# Replacements in a nanobody against a Stomatobaculum transposon-transfer assisting family protein

Target sequence, possibly one domain of the protein: MVFTKDEKTLLILYGEKNRSGTLKNLFLMRGQLQTDEKALSALTDAVIRKLGGMTDAEFDGLNLLDAVRSSNAGT

Starting nanobody (VHH): EVQLVESGGGVVQPGRSLRLSCAASGFFISLSVMHWVRQAPGKGLEWIGNIFVAGFTRYNPSLKSLVTISRDDSTNTLYLQMNSLRAEDTAIYYCARGSRPYGLRPRNLDNFDYWGKGTLVTVSS

This is the structural model for those sequences.
Amino acid sequence: MVFTKDEKTLLILYGEKNRSGTLKNLFLMRGQLQTDEKALSALTDAVIRKLGGMTDAEFDGLNLLDAVRSSNAGT
Amino acid sequence: EVQLVESGGGVVQPGRSLRLSCAASGFFISLSVMHWVRQAPGKGLEWIGNIFVAGFTRYNPSLKSLVTISRDDSTNTLYLQMNSLRAEDTAIYYCARGSRPYGLRPRNLDNFDYWGKGTLVTVSS
């Protein structure tokens, strides 16, 4: 599974220890978006779709392969 | 060490425009949810808006037509452009970094983990 730079940024901002927690945060954020925020909604939906299409083990491997540094105090 | 330093405040005439800056160090604003908040004399804090991933912005609906938030990732600097300033825009303006995961539209200001010291804008004729 390949994530774009912007998708990785969402994972840093809303990521949790596990896939289901990350999905929960993204769903909560998605629900705060206005109807005219179509580009942000599409970006968020793309990340949700990619996470939904992977296993928990694949998600845990992303954390180990963290290509985007968490220099902002790592969440 | 995280630091946020606002600048660009001062006395400005009604109807004029002003751009405020917030220089950030110790973290990358491109990987953060960054906010502008203001406090008018004798009033509570008022959220202005934010900017985050890919430069997406959200604004307080009452201010949406008057303000623009932008950032320069290469200088790690956040900006607030304010137009058509009025006397009621007199306030101390703060930049702040949002907490996870609900930093997009904070209803509770405890969701900010770092604040600048503020810059005073006075709109007077």
């Amino acid at each position: 599974m390949v994530f774009t730079k912007d998708e990785k940024t969402l994972l840093i901002l809303y990521g949790e220890k596990n896939r289901s927690g990350t999905l929960k945060n993204l769903f909560l954020m998605r629900g705060q978006l206005q109807t005219d925020e179509k580009a942000l909604s599409a970006l968020t939906d793309a990340v949700i779709r990619k996470l939904g299409g992977m296993t928990d083990a694949e998600f845990d491997g992303l954390n180990l392969l963290d290509a985007v540094r968490s220099s902002n105090a790592g969440t | 060490e995280v630091q946020l330093v606002e600048s660009g405040g001062g006395v400005v005439q009604p109807g004029r425009s002003l751009r405020l800056s917030c220089a950030a160090s110790g973290f990358f604003i491109s990987l953060s949810v960054m906010h502008w908040v203001r406090q008018a004399p004798g009033k509570g804090l008022e959220w202005i808006g934010n900017i985050f991933v890919a430069g997406f912005t959200r604004y307080n609906p009452s201010l949406k037509s008057l303000v623009t938030i932008s950032r320069d990732d290469s200088t790690n600097t956040l900006y607030l452009q304010m137009n058509s300033l009025r006397a009621e825009d007199t306030a101390i303006y703060y930049c702040a970094r949002g907490s996870r995961p609900y930093g997009l539209r904070p209803r509770n200001l405890d969701n900010f983990d770092y604040w600048g010291k503020g810059t005073l804008v006075t709109v007077s004729s």

The site on this transposon-transfer assisting family protein was mostly helical. It combined hydrophobic target residues (Leu10, Leu13, Tyr14, Met29, Leu40) with polar ones (Gln32, Gln34, Glu37) and a loop around Ser71.

All structures and outcomes described here are computed predictions, plausible but untested by experiment. Numbering is sequential along each chain, and CDR1 to CDR3 are the nanobody's binding loops.

## 1. Arg58Glu

Arg58Glu weakened the modelled interaction relative to the start. It reversed a CDR2 charge, but neither design had a dependable binding geometry, so contacts offered no explanation.

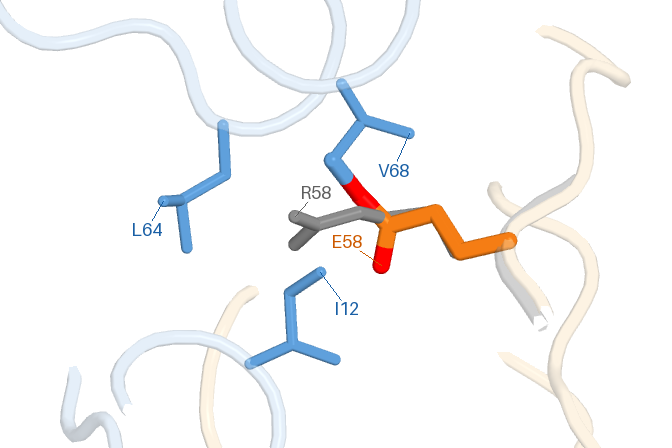
Arg58Glu, with the old binder laid onto the new pose, shows the old side chain in gray, the new in orange and target Ile12, Leu64 and Val68 in blue. Dashes in these pictures mark polar contacts in a single prediction; the text goes by what most predictions agree on, which may be fewer bonds.

## 2. Leu31Tyr + Ala54Asn + Pro101Leu

With Leu31Tyr + Ala54Asn + Pro101Leu, the modelled interaction was weaker than at the start. Each CDR received a larger side chain, and the nanobody's placement remained uncertain.

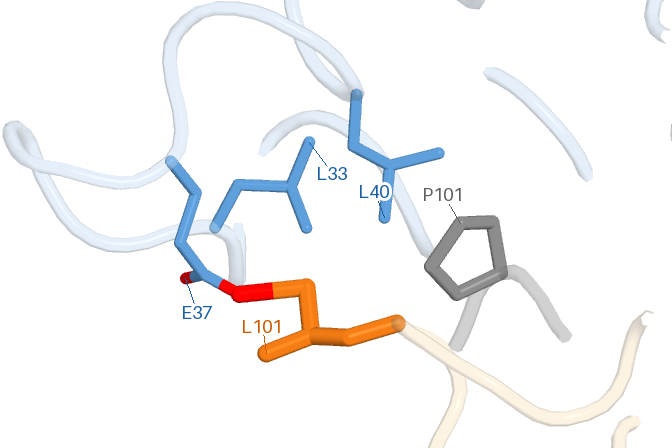
Pro101Leu is shown with target Leu33, Glu37 and Leu40, the old binder overlaid on the new pose.

## 3. Ala54Asn

Ala54Asn alone also weakened the modelled interaction. An amide apparently suited this CDR2 position less than a methyl group, though no reliable contacts showed why.

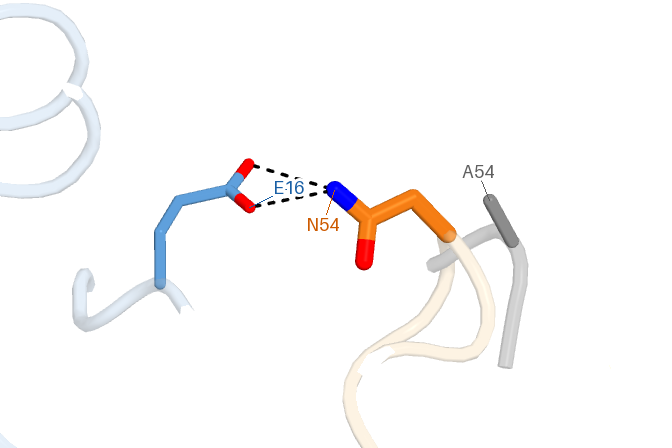
Ala54Asn is shown with target Glu16, the old binder overlaid on the new pose.

## 4. Phe27Asn + Arg58Asn + Arg100His

Phe27Asn + Arg58Asn + Arg100His gave a weaker modelled interaction, and the starting design was retained. Removing a CDR1 ring and positive charges from CDR2 and CDR3 left the pose unresolved.

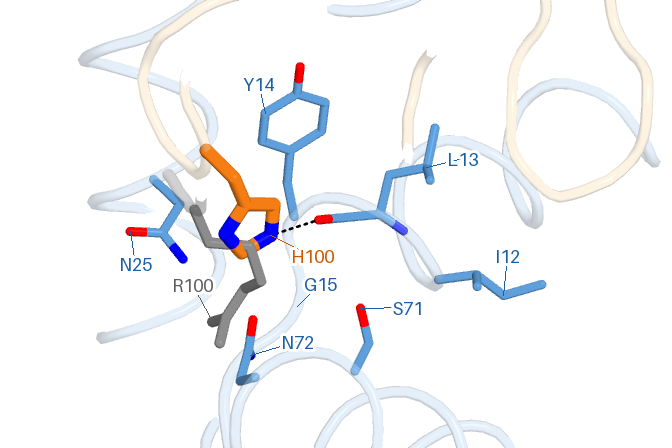
Arg100His is shown with target residues including Ile12, Leu13, Tyr14 and Gly15.

## 5. Arg58His

Arg58His strengthened the modelled interaction, making this candidate the best design so far. A defined pose emerged, with His58 in CDR2 hydrogen-bonded to target Glu37. Histidine's reach and shape may suit this carboxylate better than those of the long, flexible arginine, while the glutamate tried earlier would be expected to repel it.

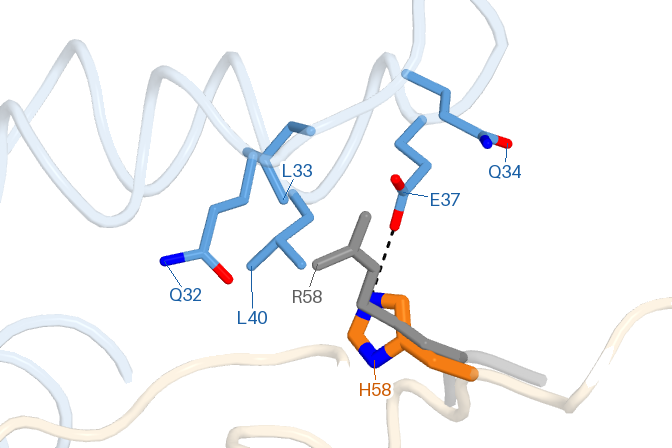
Arg58His is shown with target Gln32, Leu33, Gln34, Glu37 and Leu40.

## 6. Ser30Asn + Ser32Ala + Gly103Arg

After Ser30Asn + Ser32Ala + Gly103Arg, the modelled interaction grew stronger, and all three were carried forward. In CDR1, position 32 traded a hydrogen bond to target Asn72 for a faint contact with target Leu13. Binder positions 30 and 103 still only grazed target Thr9 and Gln32, respectively. Elsewhere, binder Val53 now rested against target Leu13. Better hydrophobic packing may have outweighed the lost bond, but no single replacement could be credited.

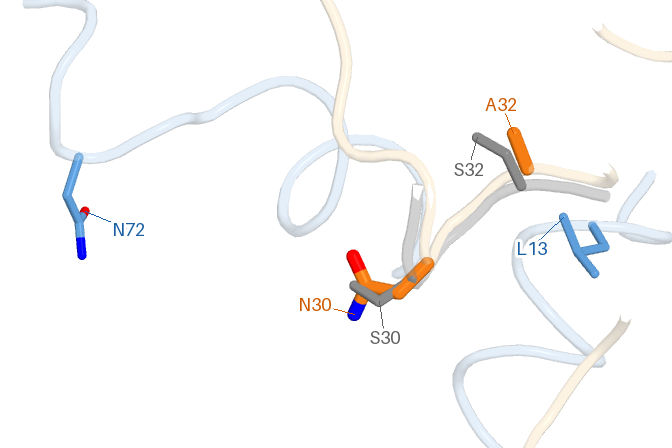
Ser32Ala and Ser30Asn are shown with target Leu13 and Asn72.

## 7. Pro101Leu

Pro101Leu made the modelled interaction much weaker and was not kept. The CDR3 proline had made no stable contact, and leucine merely brushed target Tyr14. Binder Tyr102 left target Leu13 to pack against target Leu28 and form a backbone hydrogen bond to target Gln32. Binder Val53 also lost target Leu13, and binder Arg100 lost its bond to the backbone of target Ile12. In this background, proline's rigidity probably held the loop in place.

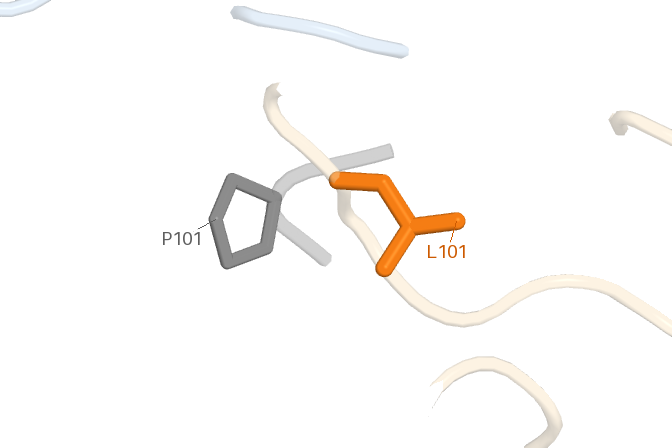
Pro101Leu is shown with no target residue close enough to draw.

## 8. Phe52Asp + Phe56Met + Arg100Val

Phe52Asp + Phe56Met + Arg100Val greatly weakened the modelled interaction, leaving no reliable pose. In CDR2, Phe52 had nestled among target Leu10, Tyr14, Met29 and Leu40, while Phe56 covered target Ala39 and Leu40. Burying aspartate there would probably be costly, and valine could not reproduce the hydrogen bond from binder Arg100 to target Ile12. These effects were not separated.

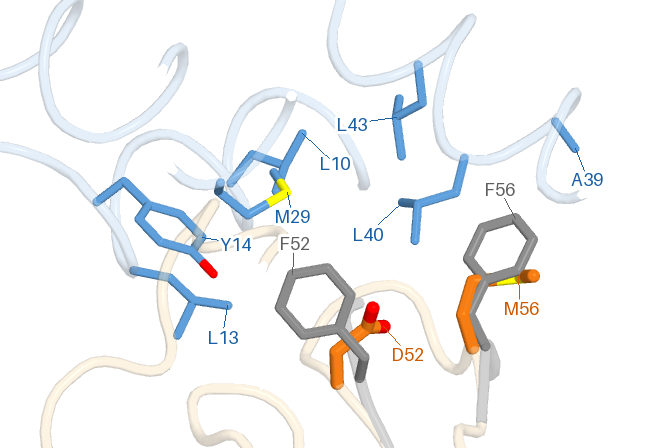
Phe52Asp and Phe56Met are overlaid on the earlier pose, with target residues including Leu10, Tyr14, Met29, Ala39 and Leu40.

## 9. His58Tyr + Tyr102Phe + Leu104Ala

With His58Tyr + Tyr102Phe + Leu104Ala, the modelled interaction became far weaker and the placement uncertain. Binder His58 had bonded to target Glu37. In CDR3, Tyr102 had lain against target Leu13 and Tyr14, and Leu104 against target Met29, Gln32 and Leu33. A bulkier residue at 58 and lost hydrophobic surface at 104 were plausible causes, although the missing hydroxyl at 102 could not be excluded.

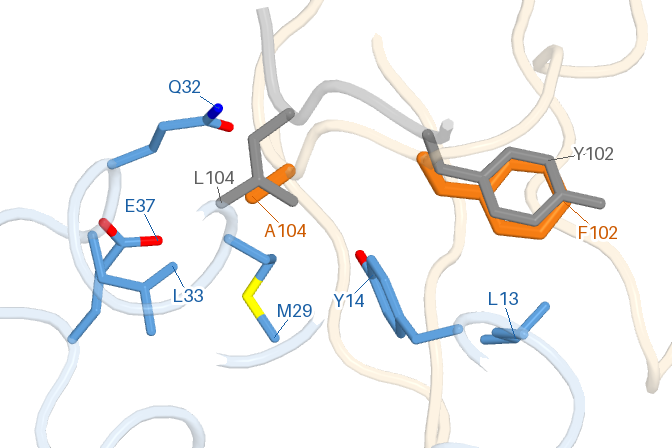
Leu104Ala and Tyr102Phe are shown with target Leu13, Tyr14, Met29, Gln32, Leu33 and Glu37.

## 10. Phe52Thr + Arg100Lys + Tyr102Pro

Phe52Thr + Arg100Lys + Tyr102Pro sharply weakened the modelled interaction, and the pose became undefined. Threonine was probably too small to cover the hydrophobic patch under binder Phe52. Lysine kept the charge at 100 but not arginine's hydrogen-bonding geometry, and proline may have distorted the backbone through which binder Tyr102 had bonded to target Tyr14.

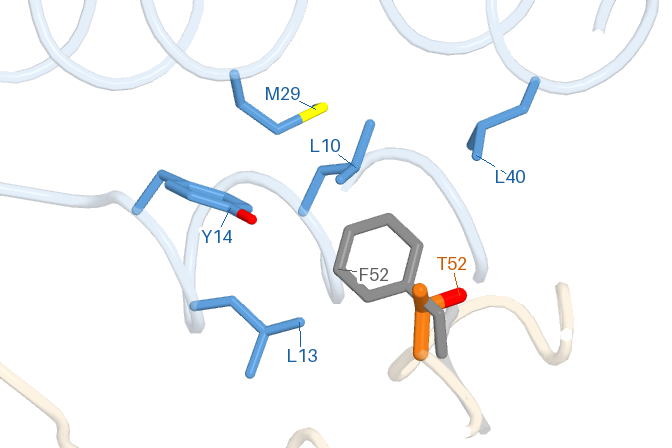
Phe52Thr is overlaid on the earlier pose, with target Leu10, Leu13, Tyr14, Met29 and Leu40.

## 11. Gly55Asp

Gly55Asp produced a stronger modelled interaction than candidate 6 and was adopted. Neither residue at this CDR2 position made lasting contact with the target, although binder Leu31 gained packing against target Ser71. The benefit was presumably indirect, perhaps through loop shape or charge.

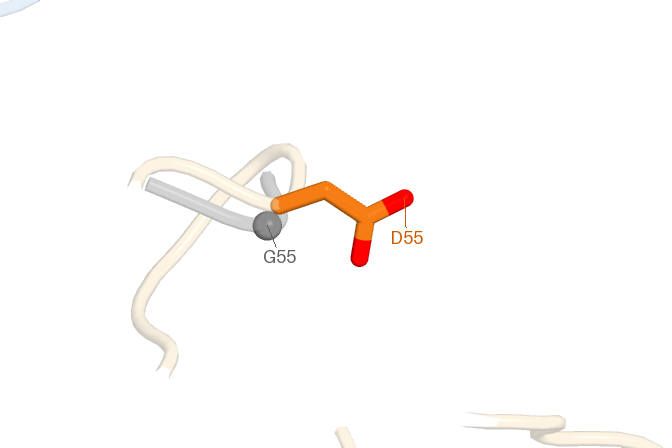
Gly55Asp is shown with no target residue within drawing distance.

## 12. Phe27Val + Pro101Leu + Tyr102Leu

Phe27Val + Pro101Leu + Tyr102Leu left the modelled interaction weaker than in the best design so far. Binder position 27 still skimmed target Ser71, and Leu101 found no stable partner. Binder Leu102 kept tyrosine's packing against target Tyr14, but lost the backbone bond to it and the contact with target Leu13. Binder Leu31 also left target Ser71. New packing of binder Val33 and Leu104 against target Leu13 and Gln32, respectively, apparently did not compensate.

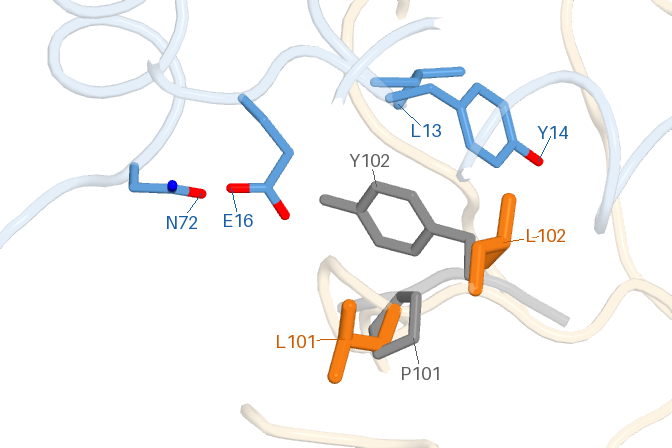
Tyr102Leu and Pro101Leu are shown with target Leu13, Tyr14, Glu16 and Asn72.

## 13. Phe27Val + Gly98Met + Pro101Leu

Phe27Val + Gly98Met + Pro101Leu strengthened the modelled interaction, and this candidate became the best design so far. Previously unengaged CDR3 positions reached the target: Leu101 packed against target Tyr14 and Asn25, and Met98 lightly touched that same tyrosine. Binder Val33 and Ala54 gained contact with target Leu13 and Asp6, respectively. Meanwhile, binder position 27 lost its marginal contact, binder Phe52 and Tyr102 left target Leu13, and Tyr102 lost its backbone bond to target Tyr14.

Leucine at 101 thus depended on context. Met98 may have helped seat it, but that replacement was never tested alone.

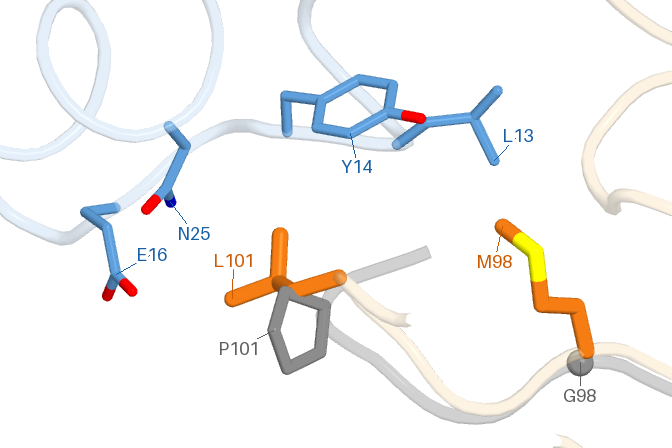
Pro101Leu and Gly98Met are shown with target Leu13, Tyr14, Glu16 and Asn25.

## 14. Phe28Asn

Phe28Asn left the modelled interaction essentially unchanged and was not adopted. The CDR1 ring had leaned on target Ser71, whereas asparagine made no persistent contact, suggesting that this packing contributed little.

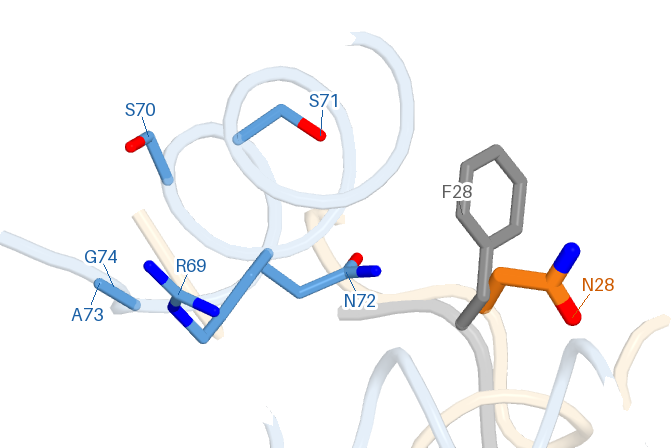
Phe28Asn is shown with target residues Arg69 through Gly74.

## 15. Val53Tyr

With Val53Tyr, the modelled interaction weakened greatly and no dependable pose remained. The CDR2 valine had fitted against target Asp6, Thr9 and Leu10, where the helix probably left too little room for an aromatic ring.

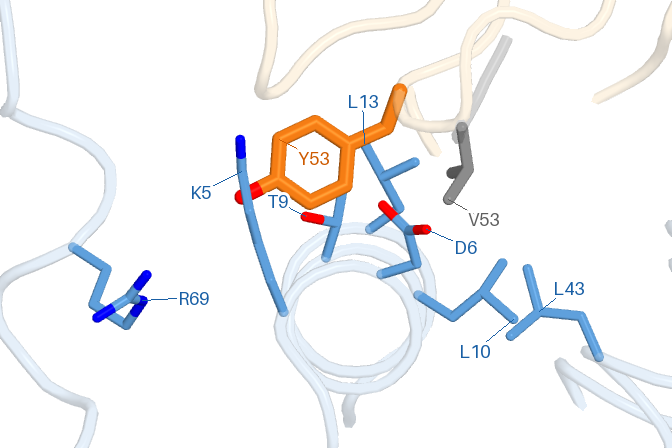
Val53Tyr is overlaid on the earlier pose, with target residues including Asp6, Thr9, Leu10 and Leu13.

## 16. Phe52Ile + Leu101Ile + Arg105Lys

Phe52Ile + Leu101Ile + Arg105Lys gave a much weaker modelled interaction, although each residue kept its broad chemical class. Binder Ile52 retained target Leu40 but lost target Leu10, Tyr14 and Met29, and binder Ile101 disengaged from target Tyr14 and Asn25. In CDR3, Arg105 had packed against target Gln34 and formed a salt bridge with target Glu37, whereas lysine only grazed target Gln32 and Gln34. Other contacts shifted too, and binder Arg100 lost its bond to the backbone of target Leu13. Side-chain shape appeared to matter, though no replacement was isolated.

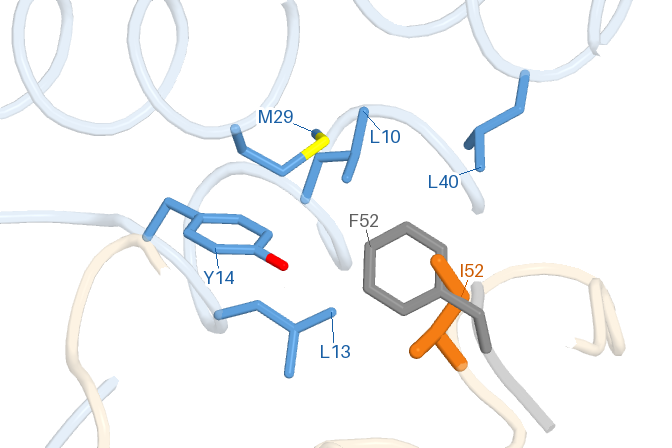
Phe52Ile is shown with target Leu10, Leu13, Tyr14, Met29 and Leu40.

## The final design and what the target favors

Candidate 13 was the best overall, with a confidently predicted interface and a far stronger modelled interaction than the start. It carried Phe27Val + Ser30Asn + Ser32Ala + Gly55Asp + Arg58His + Gly98Met + Pro101Leu + Gly103Arg.

Final sequence: EVQLVESGGGVVQPGRSLRLSCAASGVFINLAVMHWVRQAPGKGLEWIGNIFVADFTHYNPSLKSLVTISRDDSTNTLYLQMNSLRAEDTAIYYCARMSRLYRLRPRNLDNFDYWGKGTLVTVSS

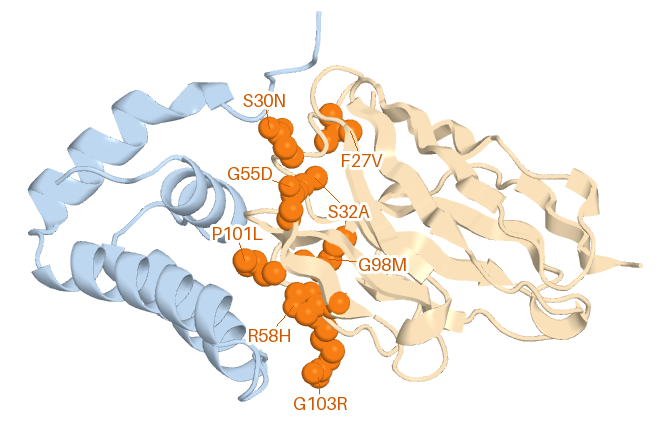
The final complex shows the target in pale blue, the binder in pale orange and side chains differing from the start as orange spheres.

The predictions favored a hydrophobic center with polar anchors. In CDR2, this meant aromatic Phe52 against target Leu10, Tyr14, Met29 and Leu40, Phe56 over target Ala39 and Leu40, and compact Val53 and Ala54 near target Asp6. Binder Val33 covered target Leu13. In CDR3, Leu104 met target Met29 and bonded through its backbone to target Gln32, while Leu101, accompanied by Met98, covered target Tyr14. Binder His58 and Arg105 engaged target Glu37, and binder Arg100 donated hydrogen bonds to the target backbone at Ile12, Leu13 and Gly15. Aspartate was favored over glycine at binder position 55 despite making no steady contact.

The predictions disfavored a bulky ring at binder position 53, glutamate at 58 and leucine introduced alone at 101. They also argued, on evidence from combined replacements only, against shrinking binder Phe52, Tyr102 or Leu104, or giving up the arginines at 100 and 105.